User: A tyrosine on a strand, with a histidine-bearing loop just beyond it, marks this site on a bacterial HicB family antitoxin from a type II toxin-antitoxin system. The binder is an antibody Fv.

Target sequence: MNLIIEIEQEEDGRWIAEVPDIPGALAYGHTREEAIARVKALSLRVIAERMENGEAVPEMNDVFSVTA

Starting Fv: VH: QVQLVQSGAEVKKPGASVKVSCKASGYTFRNYAIHWVRQAPGQGLEWMGTIIVNYGITNYAQKFQGRVSMTRDTSTSTVYMELSSLRYEDTAVYYCARDIGPGGYVPSSPDFIAFEYWGQGTLVTVSS VL: QSVLTQPASVSGSPGQSITISCTGTSSDFGANTYVSWYQQHPGKAPKLMIYENSYRPSGVSSRFSGSKSGNTASLTISGLQAEDEADYYCFSALGIDKLVFGGGTKLTVL

Co-folded model of the target and the binder:
């Protein structure tokens, strides 16, 4: 699974990062590196919450293997 | 230039409902959460709830759970707050406010919430 | 009953520095908790002065500074001016549905 981070700098100098494939995954940071780190963490938390709420996340089915 | 323009003052009777609008401009509407904050006369600020505009996902303060509904219309860049079963103590100025950062609300990152831009406020008076 | 405690009022003279405190409990107000500060003049909407404990948004005077240490956040206003007379609120998100303002502090400039 490969998630793309889109990133840009706003007029006030802050960085905004987005993972388009994860709905709601946007974050800002005071540095480029901080925005990237925050959006990565956010994306994983969004996925985890969906799994805990019983939502199907079929794109994550291939990330884990269950031994017989 | 970011602007939040709210609907006009309302007078309502106890038991009625009120729906306040907040029209946003000057930024990418879907990217930022909108919060609702009220202030009773002579009192402090009270957070009521948040709507994540992109998905319509809402979180409400416990006090308003069951009485408040927040919605959005992306075609008009407008959010709405509806408060039902009005009481005299609901008399207040109601503000919409845009979050400081995009995404605004994430269940796992509430610690970065701040209210950067505010609407002008809407007075709701509940009287007989 | 706010979870964040502010003094009801503070006062200072023009040119002086003053500090407004915002105190929470150690269970709610830990190292991963961030504070923002709002100024409100009578009849006006609040204005964001400080976010993430110490950052100023664009257009806010450098006379305003913020800090947080332990369970107490502080807003400091240096070079006090008449227009600083207002109500000041701290704010923090203490949980997903627990976003709280302090009770507010009235600043009087004498």
């Amino acid at each position: 699974m490969n998630l793309i981070i889109e990133i840009e700098q706003e007029e006030d100098g802050r960085w905004i990062a987005e993972v388009p494939d994860i709905p709601g995954a946007l974050a800002y940071g005071h540095t480029r590196e901080e925005a990237i780190a925050r959006v990565k963490a956010l994306s994983l938390r969004v996925i985890a919450e969906r799994m805990e709420n019983g939502e199907a996340v079929p794109e994550m089915n291939d990330v884990f293997s269950v031994t017989a | 230039q970011v602007q939040l323009v709210q609907s006009g003052a309302e007078v309502k009777k106890p038991g009625a409902s009120v729906k306040v609008s907040c029209k946003a401009s000057g930024y990418t509407f879907r990217n930022y959460a909108i919060h609702w904050v009220r202030q009773a006369p002579g009192q402090g600020l009270e957070w009521m709830g948040t709507i994540i505009v992109n998905y319509g996902i809402t979180n409400y303060a416990q006090k308003f759970q069951g009485r408040v509904s927040m919605t959005r219309d992306t075609s008009t860049s407008t959010v709405y707050m509806e408060l039902s079963s009005l009481r005299y103590e609901d008399t207040a100025v109601y503000y919409c406010a845009r979050d400081i950062g995009p995404g605004g609300y994430v269940p796992s990152s509430p610690d970065f919430i701040a209210f950067e831009y505010w609407g002008q406020g809407t007075l709701v008076t509940v009287s007989s | 009953q706010s979870v964040l405690t502010q003094p009801a009022s503070v006062s200072g003279s023009p040119g002086q520095s003053i500090t407004i405190s915002c105190t929470g409990t150690s269970s709610d107000f830990g190292a991963n908790t961030y504070v923002s500060w709002y100024q409100q003049h009578p009849g006006k909407a609040p204005k964001l002065m400080i976010y993430e404990n110490s950052y100023r948004p664009s257009g806010v005077s450098s006379r305003f500074s913020g800090s947080k240490s332990g369970n107490t956040a502080s807003l400091t206003i240096s070079g006090l001016q008449a227009e600083d007379e207002a109500d000041y609120y701290c704010f923090s998100a203490l949980g997903i549905d627990k976003l709280v303002f302090g009770g507010g502090t009235k600043l009087t400039v004498l």

How should I read the positions and results?

Model: H: and L: mark the binder's heavy and light chains, and unprefixed residues, like that tyrosine, Tyr28, are the target's. Numbering runs sequentially along each chain. All structures and binding effects here are computed, not measured. Each round is compared with the parent sequence, the best design so far. The starting Fv has no reliable pose on the target.

User: How does H:G101M/H:V106F, in CDR-H3, affect binding?

Model: Predicted binding is essentially unaltered. Even with two bulkier hydrophobic side chains, the model cannot place the antibody reliably, so there are no contacts to interpret. The parent sequence stays.

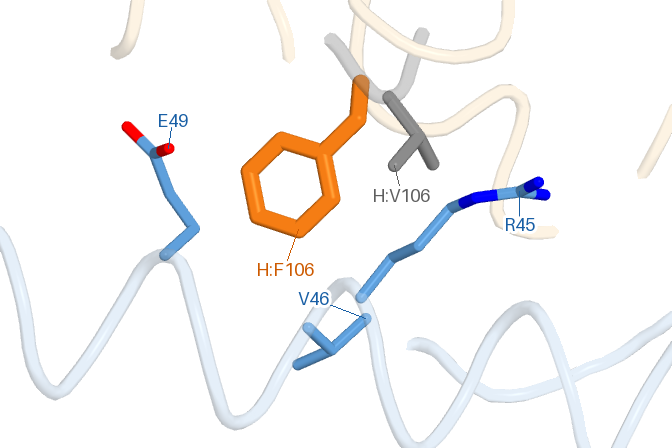
H:V106F near Arg45, Val46 and Glu49, with the old binder overlaid on the new pose; close-ups show old side chains gray, new ones orange and target residues blue. In every panel, a dashed line is a polar contact in that particular model; some don't hold up in repeat predictions, and the text doesn't count them.

User: Will the target be bound less tightly after H:V106P/H:F112I, in the same loop?

Model: No, more tightly, by prediction. A defined pose emerges, with H:Pro106 against Val46 and Glu49 on a target helix and H:Ile112 against Tyr28. Proline may steady the loop while isoleucine supplies a compact greasy surface, but this round cannot separate their contributions. Both enter the parent sequence.

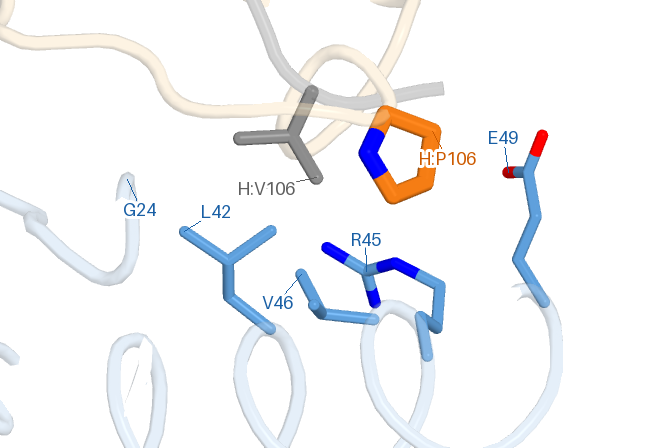
H:V106P with Gly24, Leu42, Arg45, Val46 and Glu49.

User: What is the expected outcome of L:G95S, in CDR-L3?

Model: Likely comparable to the parent sequence. Neither glycine nor serine makes lasting contact with the target. Elsewhere H:Tyr55 settles against Pro23, to no evident benefit, and the substitution is dropped.

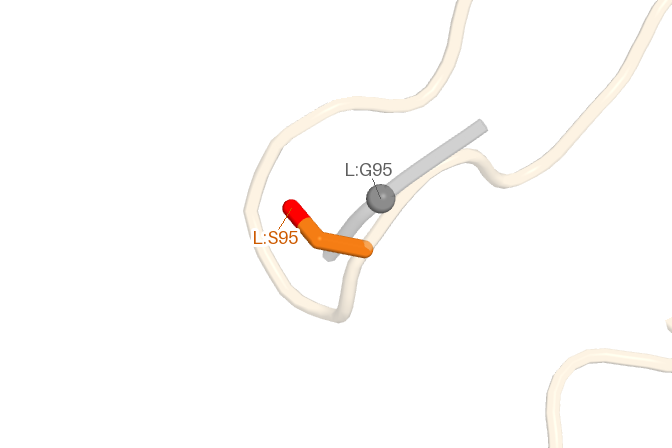
L:G95S, with no target residue near enough to draw.

User: Does L:Y55S, in CDR-L2, make the binder stickier?

Model: No, it is predicted to be far less sticky. L:Tyr55 rests against His30, and with serine there the pose becomes unreliable. A broad aromatic ring probably gives the histidine support that a short side chain cannot. Tyrosine stays.

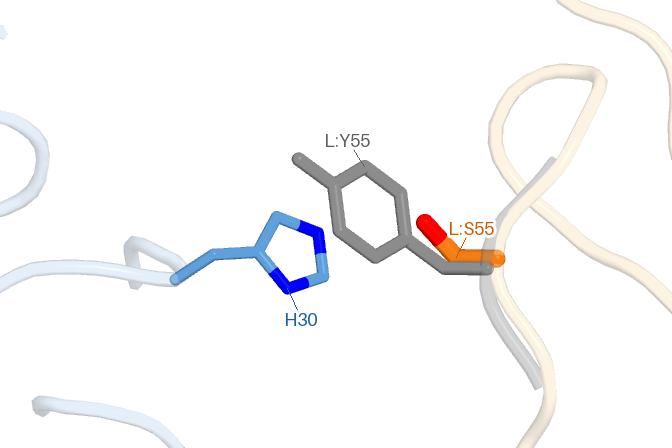
L:Y55S beside His30.

User: Is H:N54I, in CDR-H2, better, worse or a tie?

Model: Better, in the prediction. Asparagine only grazes Gly24, whereas isoleucine lies against both Pro23 and Gly24, and neighbouring H:Tyr55 also gains packing on Pro23. This target loop offers no charged side chain there, so a nonpolar partner plausibly suits it. H:Ile54 joins the parent sequence.

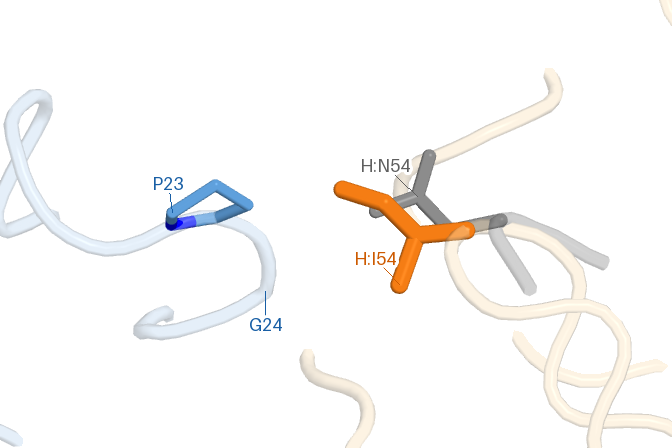
H:N54I with Pro23 and Gly24.

User: Say we put in H:Y55T next door. Gain, loss or no real change?

Model: A predicted loss. H:Tyr55 packs against Pro23 and hydrogen-bonds to its backbone. Threonine also has a hydroxyl but is apparently too short, and it holds no contact. H:Pro102 gains packing on Ala27 without making up the difference, so the substitution is discarded.

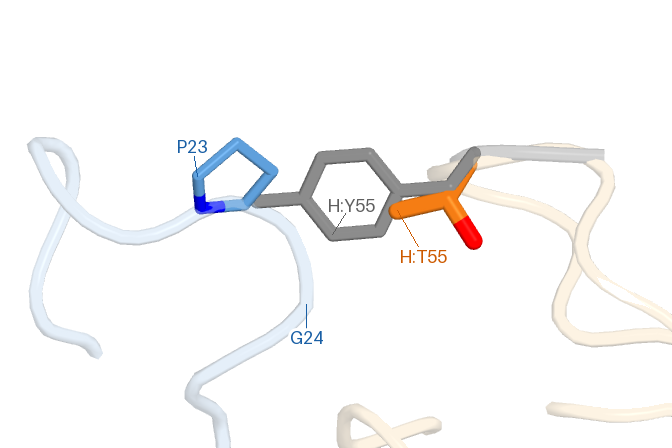
H:Y55T near Pro23 and Gly24, with the old binder overlaid on the new pose.

User: How would you characterise H:D111P, in CDR-H3?

Model: Strongly favourable: computed binding improves greatly. Neither residue keeps contact with the target, so the effect seems indirect. The backbones of H:Pro106 and H:Pro107 now hydrogen-bond to Arg45, and H:Pro102 packs against Ala27. Proline may hold the loop in a fitting shape, though removing a charge could also matter.

The gain comes despite losing the packing of H:Ile54 on Gly24 and H:Tyr55 on Pro23, and a hydrogen bond from L:Glu52 to His30. H:Pro111 is carried forward.

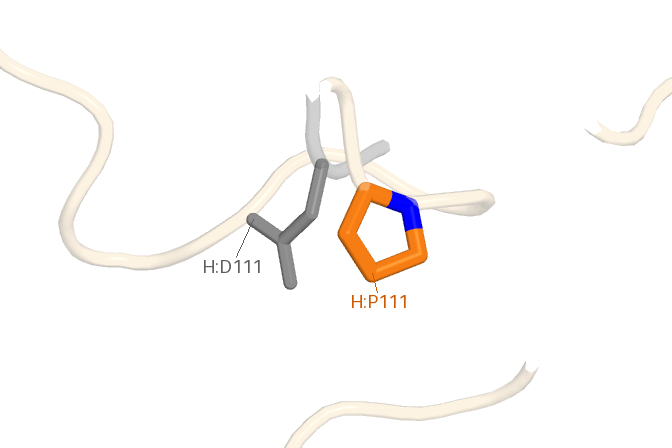
H:D111P, with no target residue near enough to draw.

User: Does the framework substitution L:Y51N loosen the grip?

Model: Yes, the predicted grip is much looser. L:Tyr51 packs against Tyr28 and His30 and hydrogen-bonds to the histidine, while asparagine offers only a hydrogen bond to Tyr28. Although new contacts form elsewhere, H:Tyr105 and H:Pro106 lose packing on Glu49, and H:Pro106 loses its bond to Arg45. The ring may therefore help position the whole Fv, and it stays.

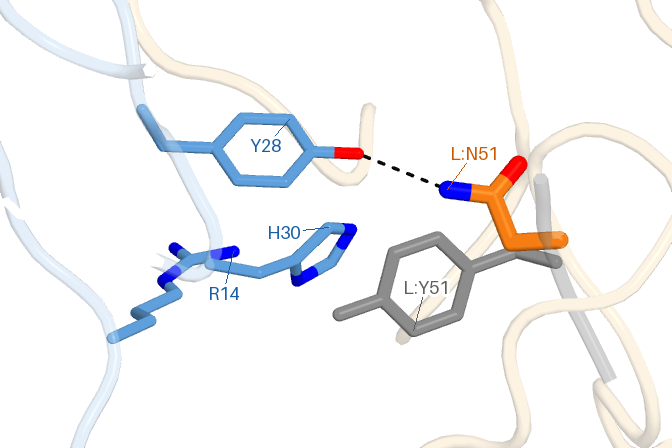
L:Y51N with Arg14, Tyr28 and His30.

User: What should I expect from H:Y105K, in CDR-H3?

Model: Binding is likely to be severely impaired. H:Tyr105 both packs against Glu49 and hydrogen-bonds to it. Lysine could in principle pair with that acid, yet it finds no stable contact, and H:Pro106 loses its hold on Glu49 and its bond to Arg45. A rigid ring with a polar tip seems to fit better than a flexible positive charge. The parent sequence stands.

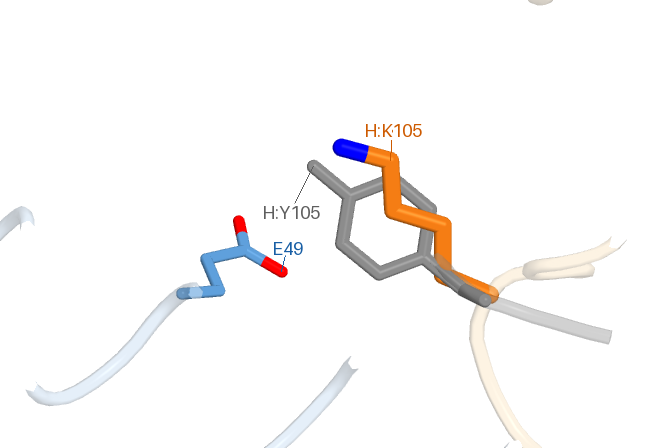
H:Y105K beside Glu49.

User: Is the binder stickier with H:P106Y?

Model: No, much less sticky in the model. Proline nestles against Arg45, Val46 and Glu49 while its backbone bonds to Arg45. Tyrosine retains none of this, and both L:Tyr51 and L:Glu52 lose a contact with His30, though L:Glu52 gains a hydrogen bond there. Extra bulk apparently cannot replace proline's compact shape, so proline stays.

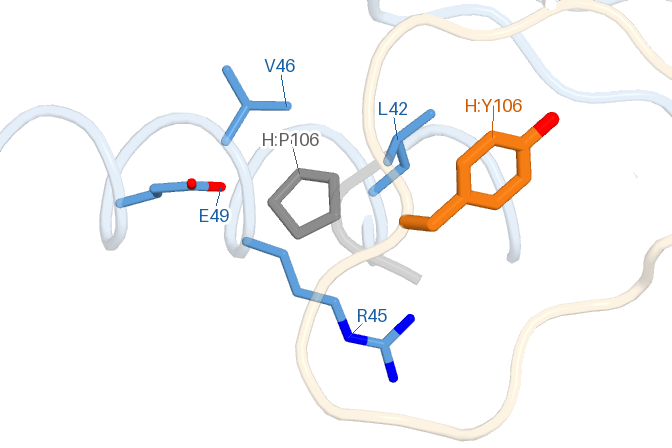
H:P106Y with Leu42, Arg45, Val46 and Glu49.

User: How would you tag H:Y55K/H:G101S: better, worse or tie?

Model: Far worse, as predicted binding goes. H:Lys55 trades tyrosine's hydrogen bond to the Pro23 backbone for a salt bridge with Glu49. H:Ser101 merely brushes Tyr28, as glycine does. Nearby, H:Ile100 swaps its backbone bond to Arg14 for packing, and H:Pro102 leaves Ile16. Neither substitution can be blamed alone, but a new salt bridge clearly does not guarantee a gain. Both are dropped.

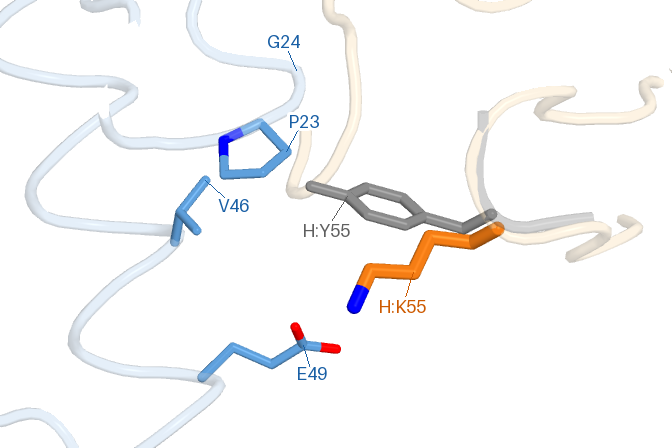
H:Y55K with Pro23, Gly24, Val46 and Glu49.

User: Suppose we restore the original residue with H:P106V. Gain, loss or no change?

Model: A large predicted loss. Valine still packs against Arg45 but not Val46 or Glu49, and the backbone bonds from positions H:106 and H:107 to Arg45 both vanish. This isolates proline's value in the current parent sequence, which keeps it. Since similarly sized valine falls short, as tyrosine does, backbone restraint is the likely explanation.

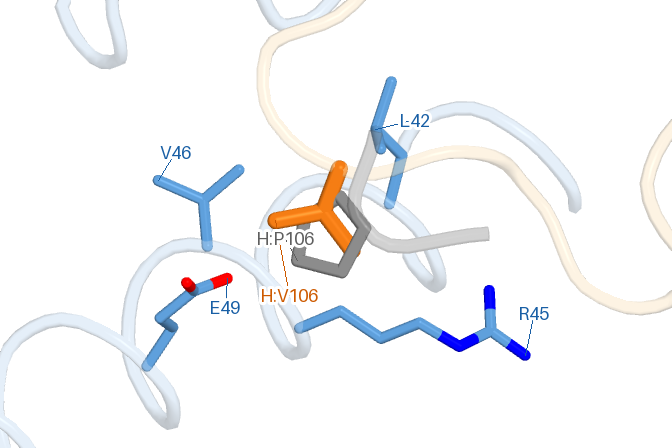
H:P106V with Leu42, Arg45, Val46 and Glu49.

User: What is the effect of H:P107N/H:I112P, both in CDR-H3?

Model: Very unfavourable: modelled binding suffers badly. H:Asn107 loses proline's backbone bond to Arg45 and only skims Glu49, while H:Pro112 gives up isoleucine's light touch on Tyr28 and Arg38. The hydrogen bonds from H:Tyr105 to Glu49 and H:Pro106 to Arg45 go too. The loop probably changes shape, though either substitution could be responsible. Neither is kept.

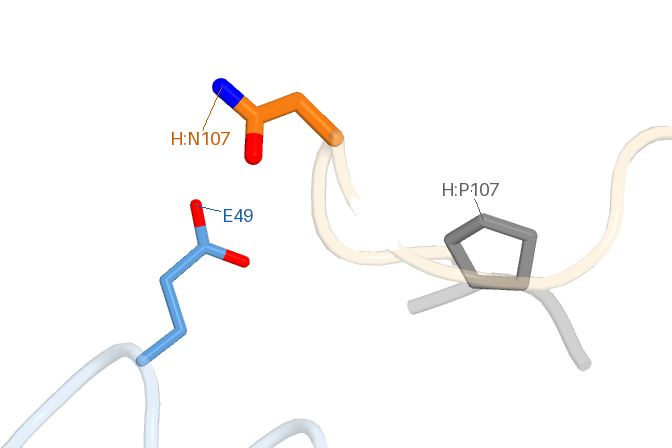
H:P107N near Glu49, with the old binder overlaid on the new pose.

User: Will H:G103A, in that loop, make binding less tight?

Model: Yes, far less tight, the prediction says. Glycine lightly touches Gly24, Leu26 and Leu42, and alanine keeps only Gly24. H:Tyr105 loses its hydrogen bond to Glu49, and L:Tyr51 its bond to His30. There may be no room for a methyl group, or the loop may need backbone angles that favour glycine. Glycine remains.

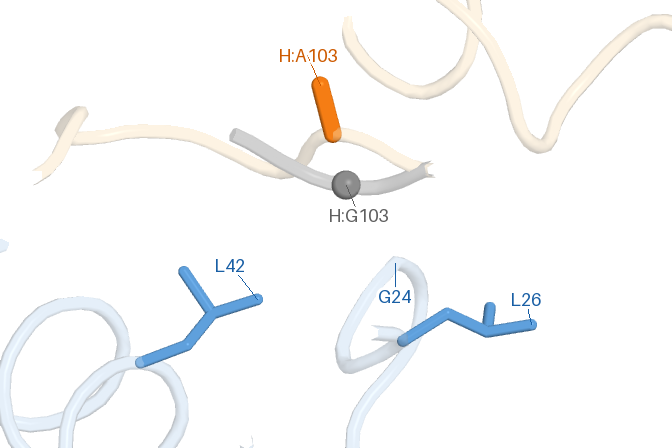
H:G103A with Gly24, Leu26 and Leu42.

User: What is expected of H:I112E relative to the parent sequence?

Model: Likely much impaired. Isoleucine makes only faint contact with Tyr28 and Arg38, yet with glutamate no dependable pose remains. Such light contacts hardly explain so large an effect. Perhaps a charge is costly to shield from water here, even with an arginine nearby. Isoleucine stays.

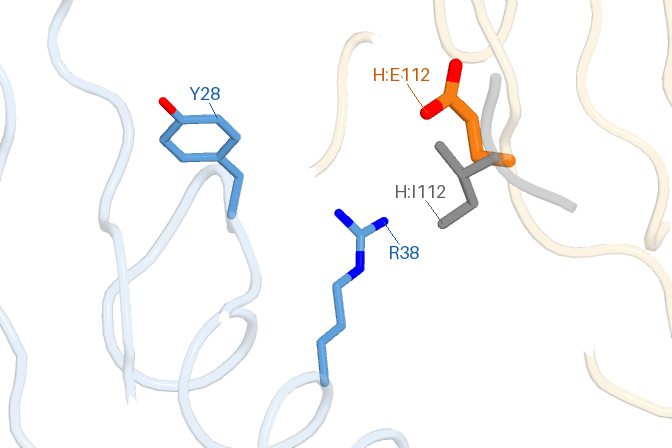
H:I112E with Tyr28 and Arg38.

User: Which design comes out best overall?

Model: The one carrying H:N54I/H:V106P/H:D111P/H:F112I. It is predicted to bind far better than the starting Fv, with moderate confidence in the modelled interface.

Its sequence: VH: QVQLVQSGAEVKKPGASVKVSCKASGYTFRNYAIHWVRQAPGQGLEWMGTIIVIYGITNYAQKFQGRVSMTRDTSTSTVYMELSSLRYEDTAVYYCARDIGPGGYPPSSPPIIAFEYWGQGTLVTVSS VL: QSVLTQPASVSGSPGQSITISCTGTSSDFGANTYVSWYQQHPGKAPKLMIYENSYRPSGVSSRFSGSKSGNTASLTISGLQAEDEADYYCFSALGIDKLVFGGGTKLTVL

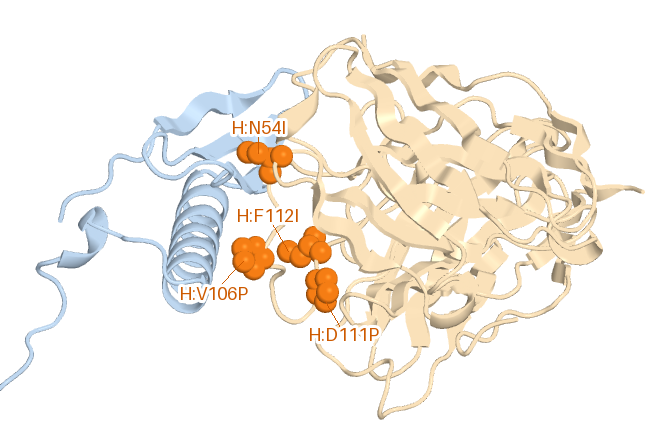
The whole final complex, with the target pale blue, the binder pale orange and side chains that differ from the start as orange spheres.

User: So what does this target want from a binder?

Model: The predictions favour a firmly shaped CDR-H3 spanning strand and helix. On the strands, H:Pro102 covers Ile16 and Leu26 through Tyr28, while H:Ile100 packs against Tyr28 and bonds to Arg14 through its backbone. On the helix, H:Pro106 and H:Pro107 present their backbones to Arg45, and H:Tyr105 holds Glu49. Glycine at H:103, proline at H:111 and nonpolar isoleucine at H:112 appear to support that arrangement.

Around it, they favour tyrosines: L:Tyr51 against Tyr28 and His30, L:Tyr55 against His30, and H:Tyr55 reaching the Pro23 backbone. Isoleucine at H:54 helps when introduced, though its packing does not persist. Salt bridges join L:Glu52 to Arg38 and H:Glu116 to Arg14, but neither position is varied.

The predictions argue against shrinking those tyrosines, replacing H:Pro106, enlarging H:Gly103, or adding a charge at H:105 or H:112 simply because an opposite charge lies nearby.